# Binder replacements against the DUF6265 domain-containing protein from Flavobacteriaceae

Target, DUF6265 domain-containing protein: MKFYLAFLCLICTLSITSQNTLKLNNSKSPKATLTDVSWISGYWTGEALGGFVEEIWSDPYGKSMMGSFKLVTEGGEISFYELCAISEENNTLILRIKHFSKDLKGWEEKNETTDFKLVKIEKHKAYFDGLTFDLIDENNLDMYVVFKENGKEEQEMKFSYVLKK

Starting binder, the first current lead: ELTEEQREVLREALAFAAFLLRRMRRRGSPSPFGSGRSSSASPRAQRLYDVARDILESAFRAAGIREGAEELADRRLERLL

Computed backbone of the complex, before any changes:
Amino acid sequence: MKFYLAFLCLICTLSITSQNTLKLNNSKSPKATLTDVSWISGYWTGEALGGFVEEIWSDPYGKSMMGSFKLVTEGGEISFYELCAISEENNTLILRIKHFSKDLKGWEEKNETTDFKLVKIEKHKAYFDGLTFDLIDENNLDMYVVFKENGKEEQEMKFSYVLKK
Amino acid sequence: ELTEEQREVLREALAFAAFLLRRMRRRGSPSPFGSGRSSSASPRAQRLYDVARDILESAFRAAGIREGAEELADRRLERLL
Repeated sequence: MKFYLAFLCLICTLSITSQNTLKLNNSKSPKATLTDVSWISGYWTGEALGGFVEEIWSDPYGKSMMGSFKLVTEGGEISFYELCAISEENNTLILRIKHFSKDLKGWEEKNETTDFKLVKIEKHKAYFDGLTFDLIDENNLDMYVVFKENGKEEQEMKFSYVLKK
Repeated sequence: ELTEEQREVLREALAFAAFLLRRMRRRGSPSPFGSGRSSSASPRAQRLYDVARDILESAFRAAGIREGAEELADRRLERLL
């Protein structure tokens, strides 16, 4: 029993590394349409980064799902927004994001976006390159996003969303 | 004393702030001519710095560190620079 407990603690420590996101690397995005990800649609709310978050996704229309995100600080101030789109292109999907301050002045240059190509789709789970949507049940959506901190090592952030009724 | 949940929130906020500061320093513009590399001098760089500061302050306040949260956020940003 003592040996098993020590072994399990070691395994748990080793499993702190990222495992909820995937990278496309040099592979091609699989074929998909927006019907494969329409379950992302909704008005989602949660808590993150010491504040409150909202993420809203439209139903598919015009080969696009439009999305938005905002972070509200603990003190009730807008921190930043995102404008997002999941688009059907070349028989696959791509997620594009631009970031804005509360005055709608952007972080990306005019012709620049932050892009996430589709890597894999499972039932109610969609992997974009470094960003994963995971519908836990009809009212609960998890989103994971990867960013780099202090060099090469990637760090994964989780947003646990609840559907707004 | 901070709970484990409070430590996790602060850890995530610090990591995200560090990411924003790195993005502030990068060439964020895909310019074909490649000039003007100092992001700390641009309005975009200031916006990213301000967002990082606000997130850290918010995370300190959410963790129950209300007095001096702004000063702590500033100190932590300086360490990340």

Every structure and every effect on binding given here is the output of a computational model of the complex; none was measured.

## 1. E12T + A15G + A62I

Summary for E12T + A15G + A62I: a predicted setback. The current lead stays. In binder helix 1, A15 packs against target F147, and G15 keeps only slight contact there. T12 gains packing on target M157, where E12 had little. In helix 2, I62 still covers target G50 and adds E74, but nearby S58 loses its H-bond to the G50 backbone and its packing on T73. The lost contacts probably outweigh the gains, though the three replacements cannot be separated.

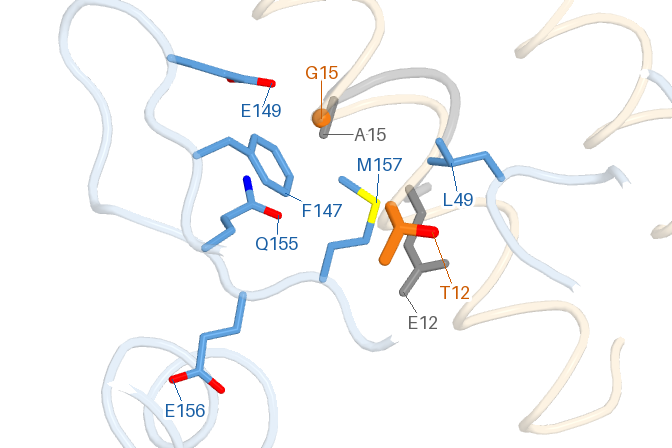
Binder replacements E12T and A15G near target residues F147, Q155 and M157, with old side chains gray, new ones orange and the target blue. Each close-up shows one of several predicted models, with close polar atoms joined by dashes; the text counts only contacts that most of the models share.

## 2. F19L + L20E + R22K

If the current lead is edited by F19L + L20E + R22K, it is predicted to bind the target far less strongly, so it is kept unchanged. All three positions are in helix 1. F19 packs on target F147, L20 packs on W107, and R22 lightly touches K148, E149 and N150. The model finds no reliable placement for the variant, so its new contacts are unknown. A likely contributor is L20E, which puts a charge where a nonpolar side chain met an aromatic one.

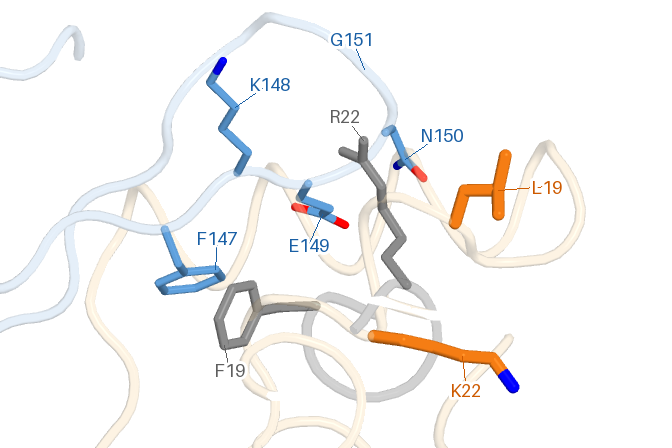
Binder replacements F19L and R22K, laid onto the earlier design's pose, near target residues F147, K148 and N150.

## 3. R22Y + R44L + L48V

The binder with R22Y + R44L + L48V should, by prediction, bind the target less avidly than the current lead, which remains in place. In helix 1, Y22 packs on target N150, a firmer contact than R22 made. In helix 2, L44 still packs on W107 but cannot make the H-bond that R44's side chain gives to the W107 backbone. V48 also stays on W107, with a smaller side chain. The lost H-bond may account for part of the decline.

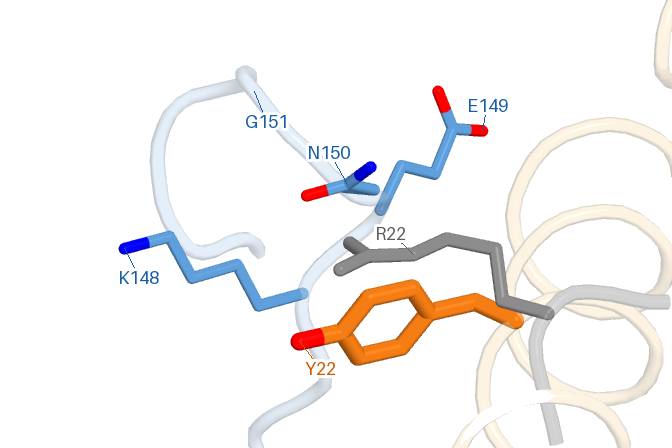
Binder replacement R22Y near target residues K148, E149 and N150.

## 4. F16E + R61F + A62S

Think of F16E + R61F + A62S as a large predicted downgrade to binding; the current lead carries on. In helix 1, F16 packs on target L49, F80 and M157. In helix 2, R61 forms a salt bridge with E74, and A62 packs on G50. The variant's pose is too uncertain to show what replaces these contacts. F16E would place a negative charge among nonpolar side chains, and R61F removes the positive partner of E74; either could be costly.

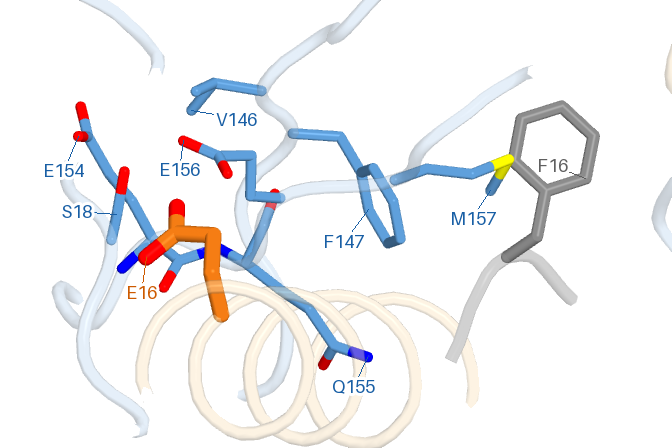
Binder replacement F16E, laid onto the earlier design's pose, near target residues F147, Q155 and M157.

## 5. F16D + R47Y + A59Q

Variant F16D + R47Y + A59Q is annotated, by prediction, as strongly affinity-lowering, and the current lead is retained. F16 is the helix 1 residue packed on target L49, F80 and M157. In helix 2, R47 packs on K105, while A59 has only slight contact with L49 and G50. No dependable pose emerges for the variant. As with glutamate in the previous trial, an acidic side chain at 16 seems poorly suited to nonpolar surroundings, but R47Y and A59Q may also contribute.

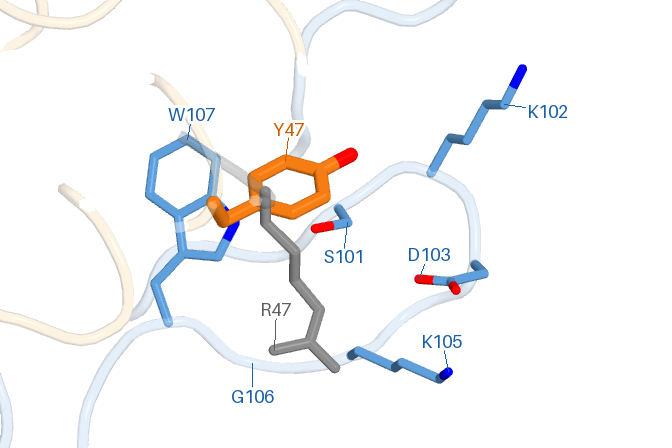
Binder replacement R47Y near target residues D103, K105 and W107.

## 6. F19V + S29G + V51N

Summary for F19V + S29G + V51N: a large predicted setback, leaving the current lead as it was. F19 packs on target F147 from helix 1, and V51 packs on W107 from helix 2. S29, in the loop between the helices, has no steady target contact. The variant cannot be placed with confidence. V19 offers less surface to F147, and N51 brings a polar group to W107, so one or both may weaken the nonpolar contact.

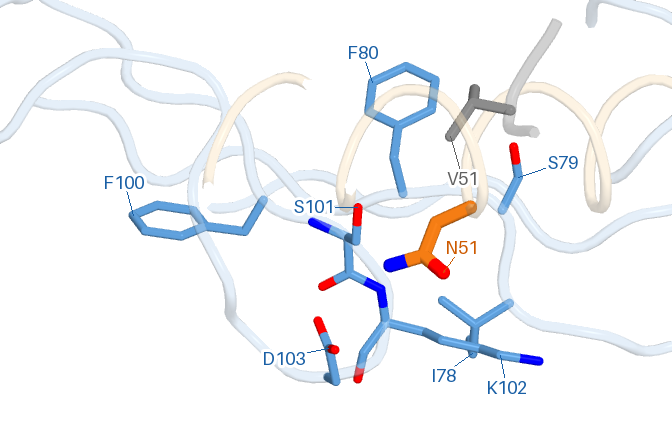
Binder replacement V51N, laid onto the earlier design's pose, near target residues F80, S101 and D103.

## 7. R23A + S58F + A62Q

If the current lead is edited by R23A + S58F + A62Q, it is expected to bind the target much less strongly, and it is not replaced. In helix 1, R23 has a salt bridge with target E108, which alanine cannot form. In helix 2, S58's side chain H-bonds to the backbones of G50 and E74, which phenylalanine cannot do. A62 packs on G50, where glutamine is much larger. With no trustworthy pose for the variant, the share of each loss stays open.

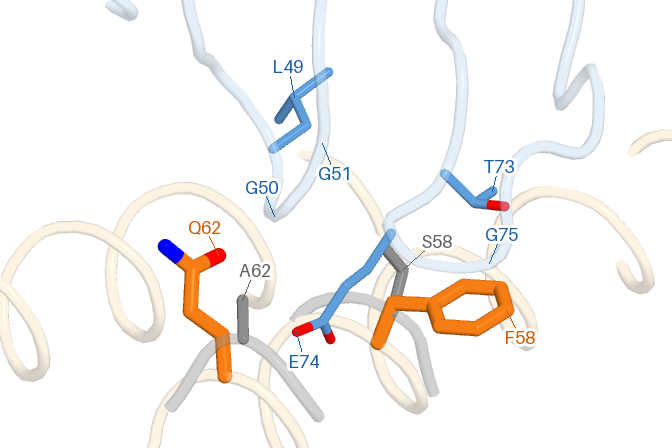
Binder replacements S58F and A62Q near target residues G50, T73 and E74.

## 8. F19V + R22F + V51L

The binder with F19V + R22F + V51L should, by prediction, bind the target far less avidly than the current lead, which continues. F19 and R22 are in helix 1, the first on target F147 and the second lightly touching K148, E149 and N150. V51, in helix 2, packs on W107. The model does not settle on a pose. V51L keeps a nonpolar side chain, so lost polarity matching is not the issue there; the smaller V19 or the uncharged F22 may matter more.

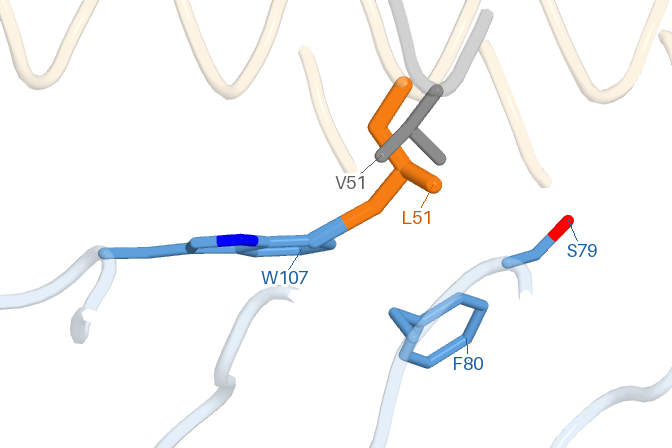
Binder replacement V51L near target residues S79, F80 and W107.

## 9. F16Y + L48Y + V51M

Think of F16Y + L48Y + V51M as a large predicted downgrade to binding; the current lead stands. F16 in helix 1 packs on target L49, F80 and M157, while L48 and V51 in helix 2 both pack on W107. The variant has no dependable placement. Tyrosine at 16 stays aromatic but adds a polar hydroxyl, and both helix 2 replacements are larger than the originals. Poor fit is a reasonable guess, not something the contacts show.

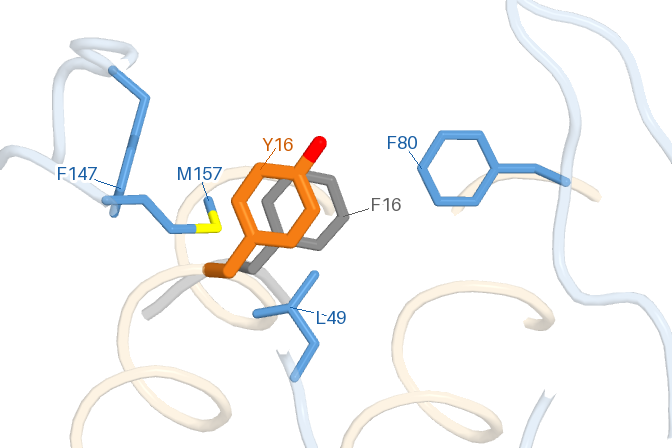
Binder replacement F16Y near target residues L49, F80 and M157.

## 10. E12D + A15L + F19W

Variant E12D + A15L + F19W is annotated, by prediction, as affinity-enhancing. It becomes the current lead, and all three replacements are carried forward. In helix 1, D12 now packs on target M157. L15 extends A15's packing on F147 to Q155 and M157, and W19 keeps F147 while adding H99. F16 gives up its packing on M157. Larger nonpolar side chains at 15 and 19 probably help by covering more of the target, but the trial does not divide the credit.

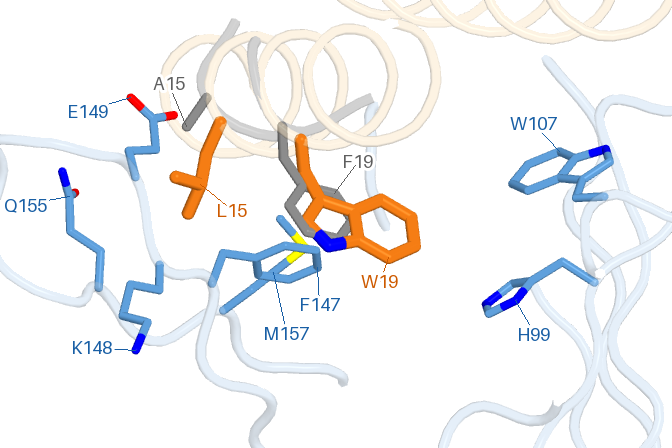
Binder replacements A15L and F19W near target residues H99, F147 and M157.

## 11. F16H + R22E + R47E

Summary for F16H + R22E + R47E: a large predicted setback against the new current lead, which is kept. In helix 1, H16 holds target L49, F80 and F147 and regains M157, yet L15 loses F147 and M157. R22's side-chain H-bond to the K148 backbone disappears, leaving E22 with slight contact at N150. In helix 2, R47 packed on K105, whereas E47 lies close to D103. That pairing of like charges is a plausible cost.

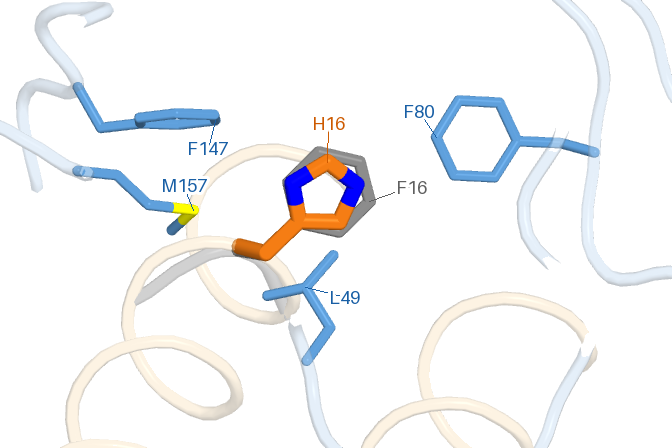
Binder replacement F16H near target residues L49, F80 and M157.

## 12. L20F + I55A + A62G

If the current lead is edited by L20F + I55A + A62G, it is predicted to bind the target far less strongly, so nothing is carried forward. L20 in helix 1 packs on target W107. In helix 2, I55 packs on L71 and F80, and A62 on G50. The variant's pose is unresolved. I55A removes much of a nonpolar side chain from a nonpolar contact, which may contribute, but the other two replacements cannot be excluded.

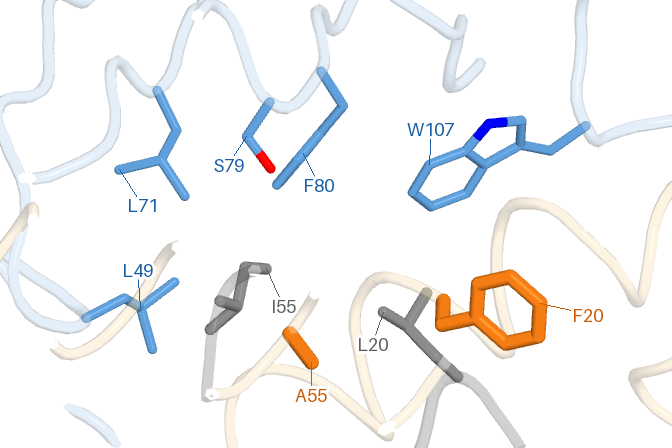
Binder replacements L20F and I55A, laid onto the earlier design's pose, near target residues L71, F80 and W107.

## 13. R11Y + D12Y + L48Y

The binder with R11Y + D12Y + L48Y should, by prediction, bind the target far less avidly than the current lead, which is unchanged. In helix 1, Y11 keeps R11's H-bond to target Q155 but loses the one to the E156 backbone, which Y12 now makes while still packing on M157. Y48 in helix 2 stays on W107. Elsewhere, L15 loses M157, W19 loses H99, and F16 gains M157. These modest exchanges do not explain so large a drop.

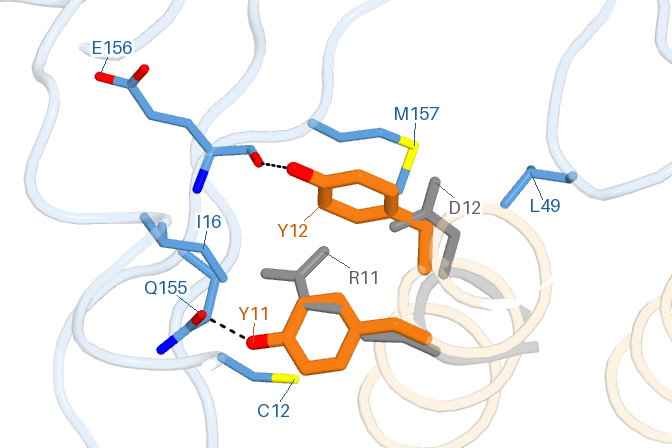
Binder replacements R11Y and D12Y near target residues Q155, E156 and M157.

## 14. V9I + R23K + S31V

Think of V9I + R23K + S31V as a predicted upgrade to binding. It becomes the current lead, with all three replacements retained. In helix 1, K23 keeps R23's salt bridge with target E108 and also packs on W107, while I9 touches L49 and G50 as lightly as V9 did. V31, in the loop, has no steady target contact, as before. R27 gains packing on E109. K23's added contact is a likely contributor, though not an isolated one.

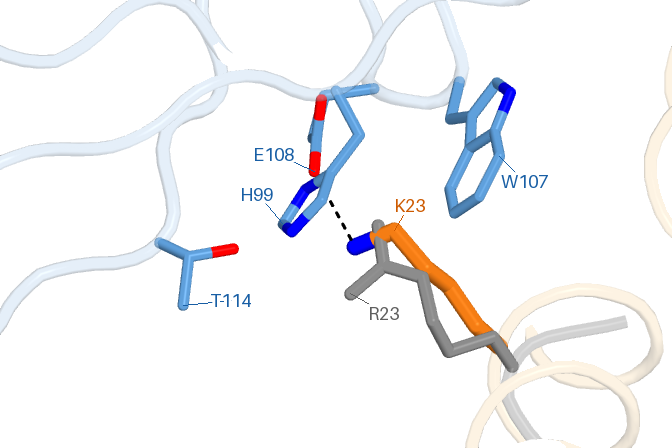
Binder replacement R23K near target residues W107 and E108.

## 15. A13S + R22E + I55V

Variant A13S + R22E + I55V is annotated, by prediction, as affinity-lowering, so the current lead holds. In helix 1, S13 touches target L49 as slightly as A13 did, and E22 loses R22's H-bond to the K148 backbone. In helix 2, the smaller V55 gives up L71 and F80 for L49. I9 gains G50, but W19 loses W107. The missing H-bond and reduced nonpolar packing may both contribute.

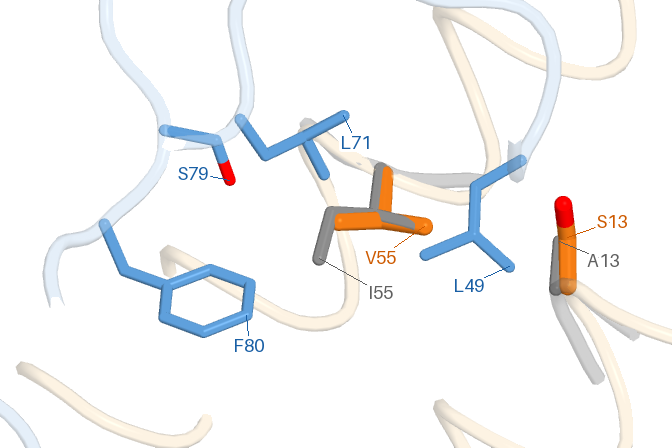
Binder replacement I55V, with A13S, near target residues L49, L71 and F80.

## Overall best design

The design from trial 14 finishes as the overall best, with a predicted large gain over the start. It combines V9I, E12D, A15L, F19W, R23K and S31V.

Final binder: ELTEEQREILRDALLFAAWLLRKMRRRGSPVPFGSGRSSSASPRAQRLYDVARDILESAFRAAGIREGAEELADRRLERLL

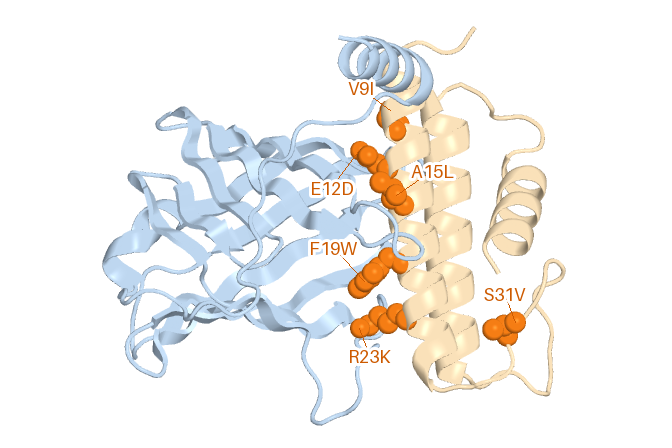
The whole final complex, with the target pale blue, the binder pale orange and the side chains that differ from the start shown as orange spheres.

## What this target wants from a binder

The predictions favor a nonpolar core on both helices. F16 meets target L49, F80 and F147, and every replacement tried there (E, D, Y, H) came in a trial with a large decline. Position 19 favors a broad aromatic side chain: W19 reaches H99, W107 and F147, while the L and V variants fared badly. Leucine at 15 looks better than alanine or glycine. L20, L48 and V51 cover W107, and I55 covers L71 and F80; no replacement at these four positions came with a gain.

Around that core, the predictions favor matched charge and polarity. Position 23 wants a positive side chain for E108, with lysine the better-supported choice. R27 and R61 suit E109 and E74, and R22 and R44 supply H-bonds to the backbones of K148 and W107. S58 does the same at E74, and small A62 fits beside G50.

What to avoid is acid at 16, 20, 22 or 47, and shrinking or polar changes in the core. R47 itself sits near K105, a like charge, yet neither Y nor E came with an improvement. Since every trial joined three replacements, each of these preferences remains a predicted tendency, not an isolated effect.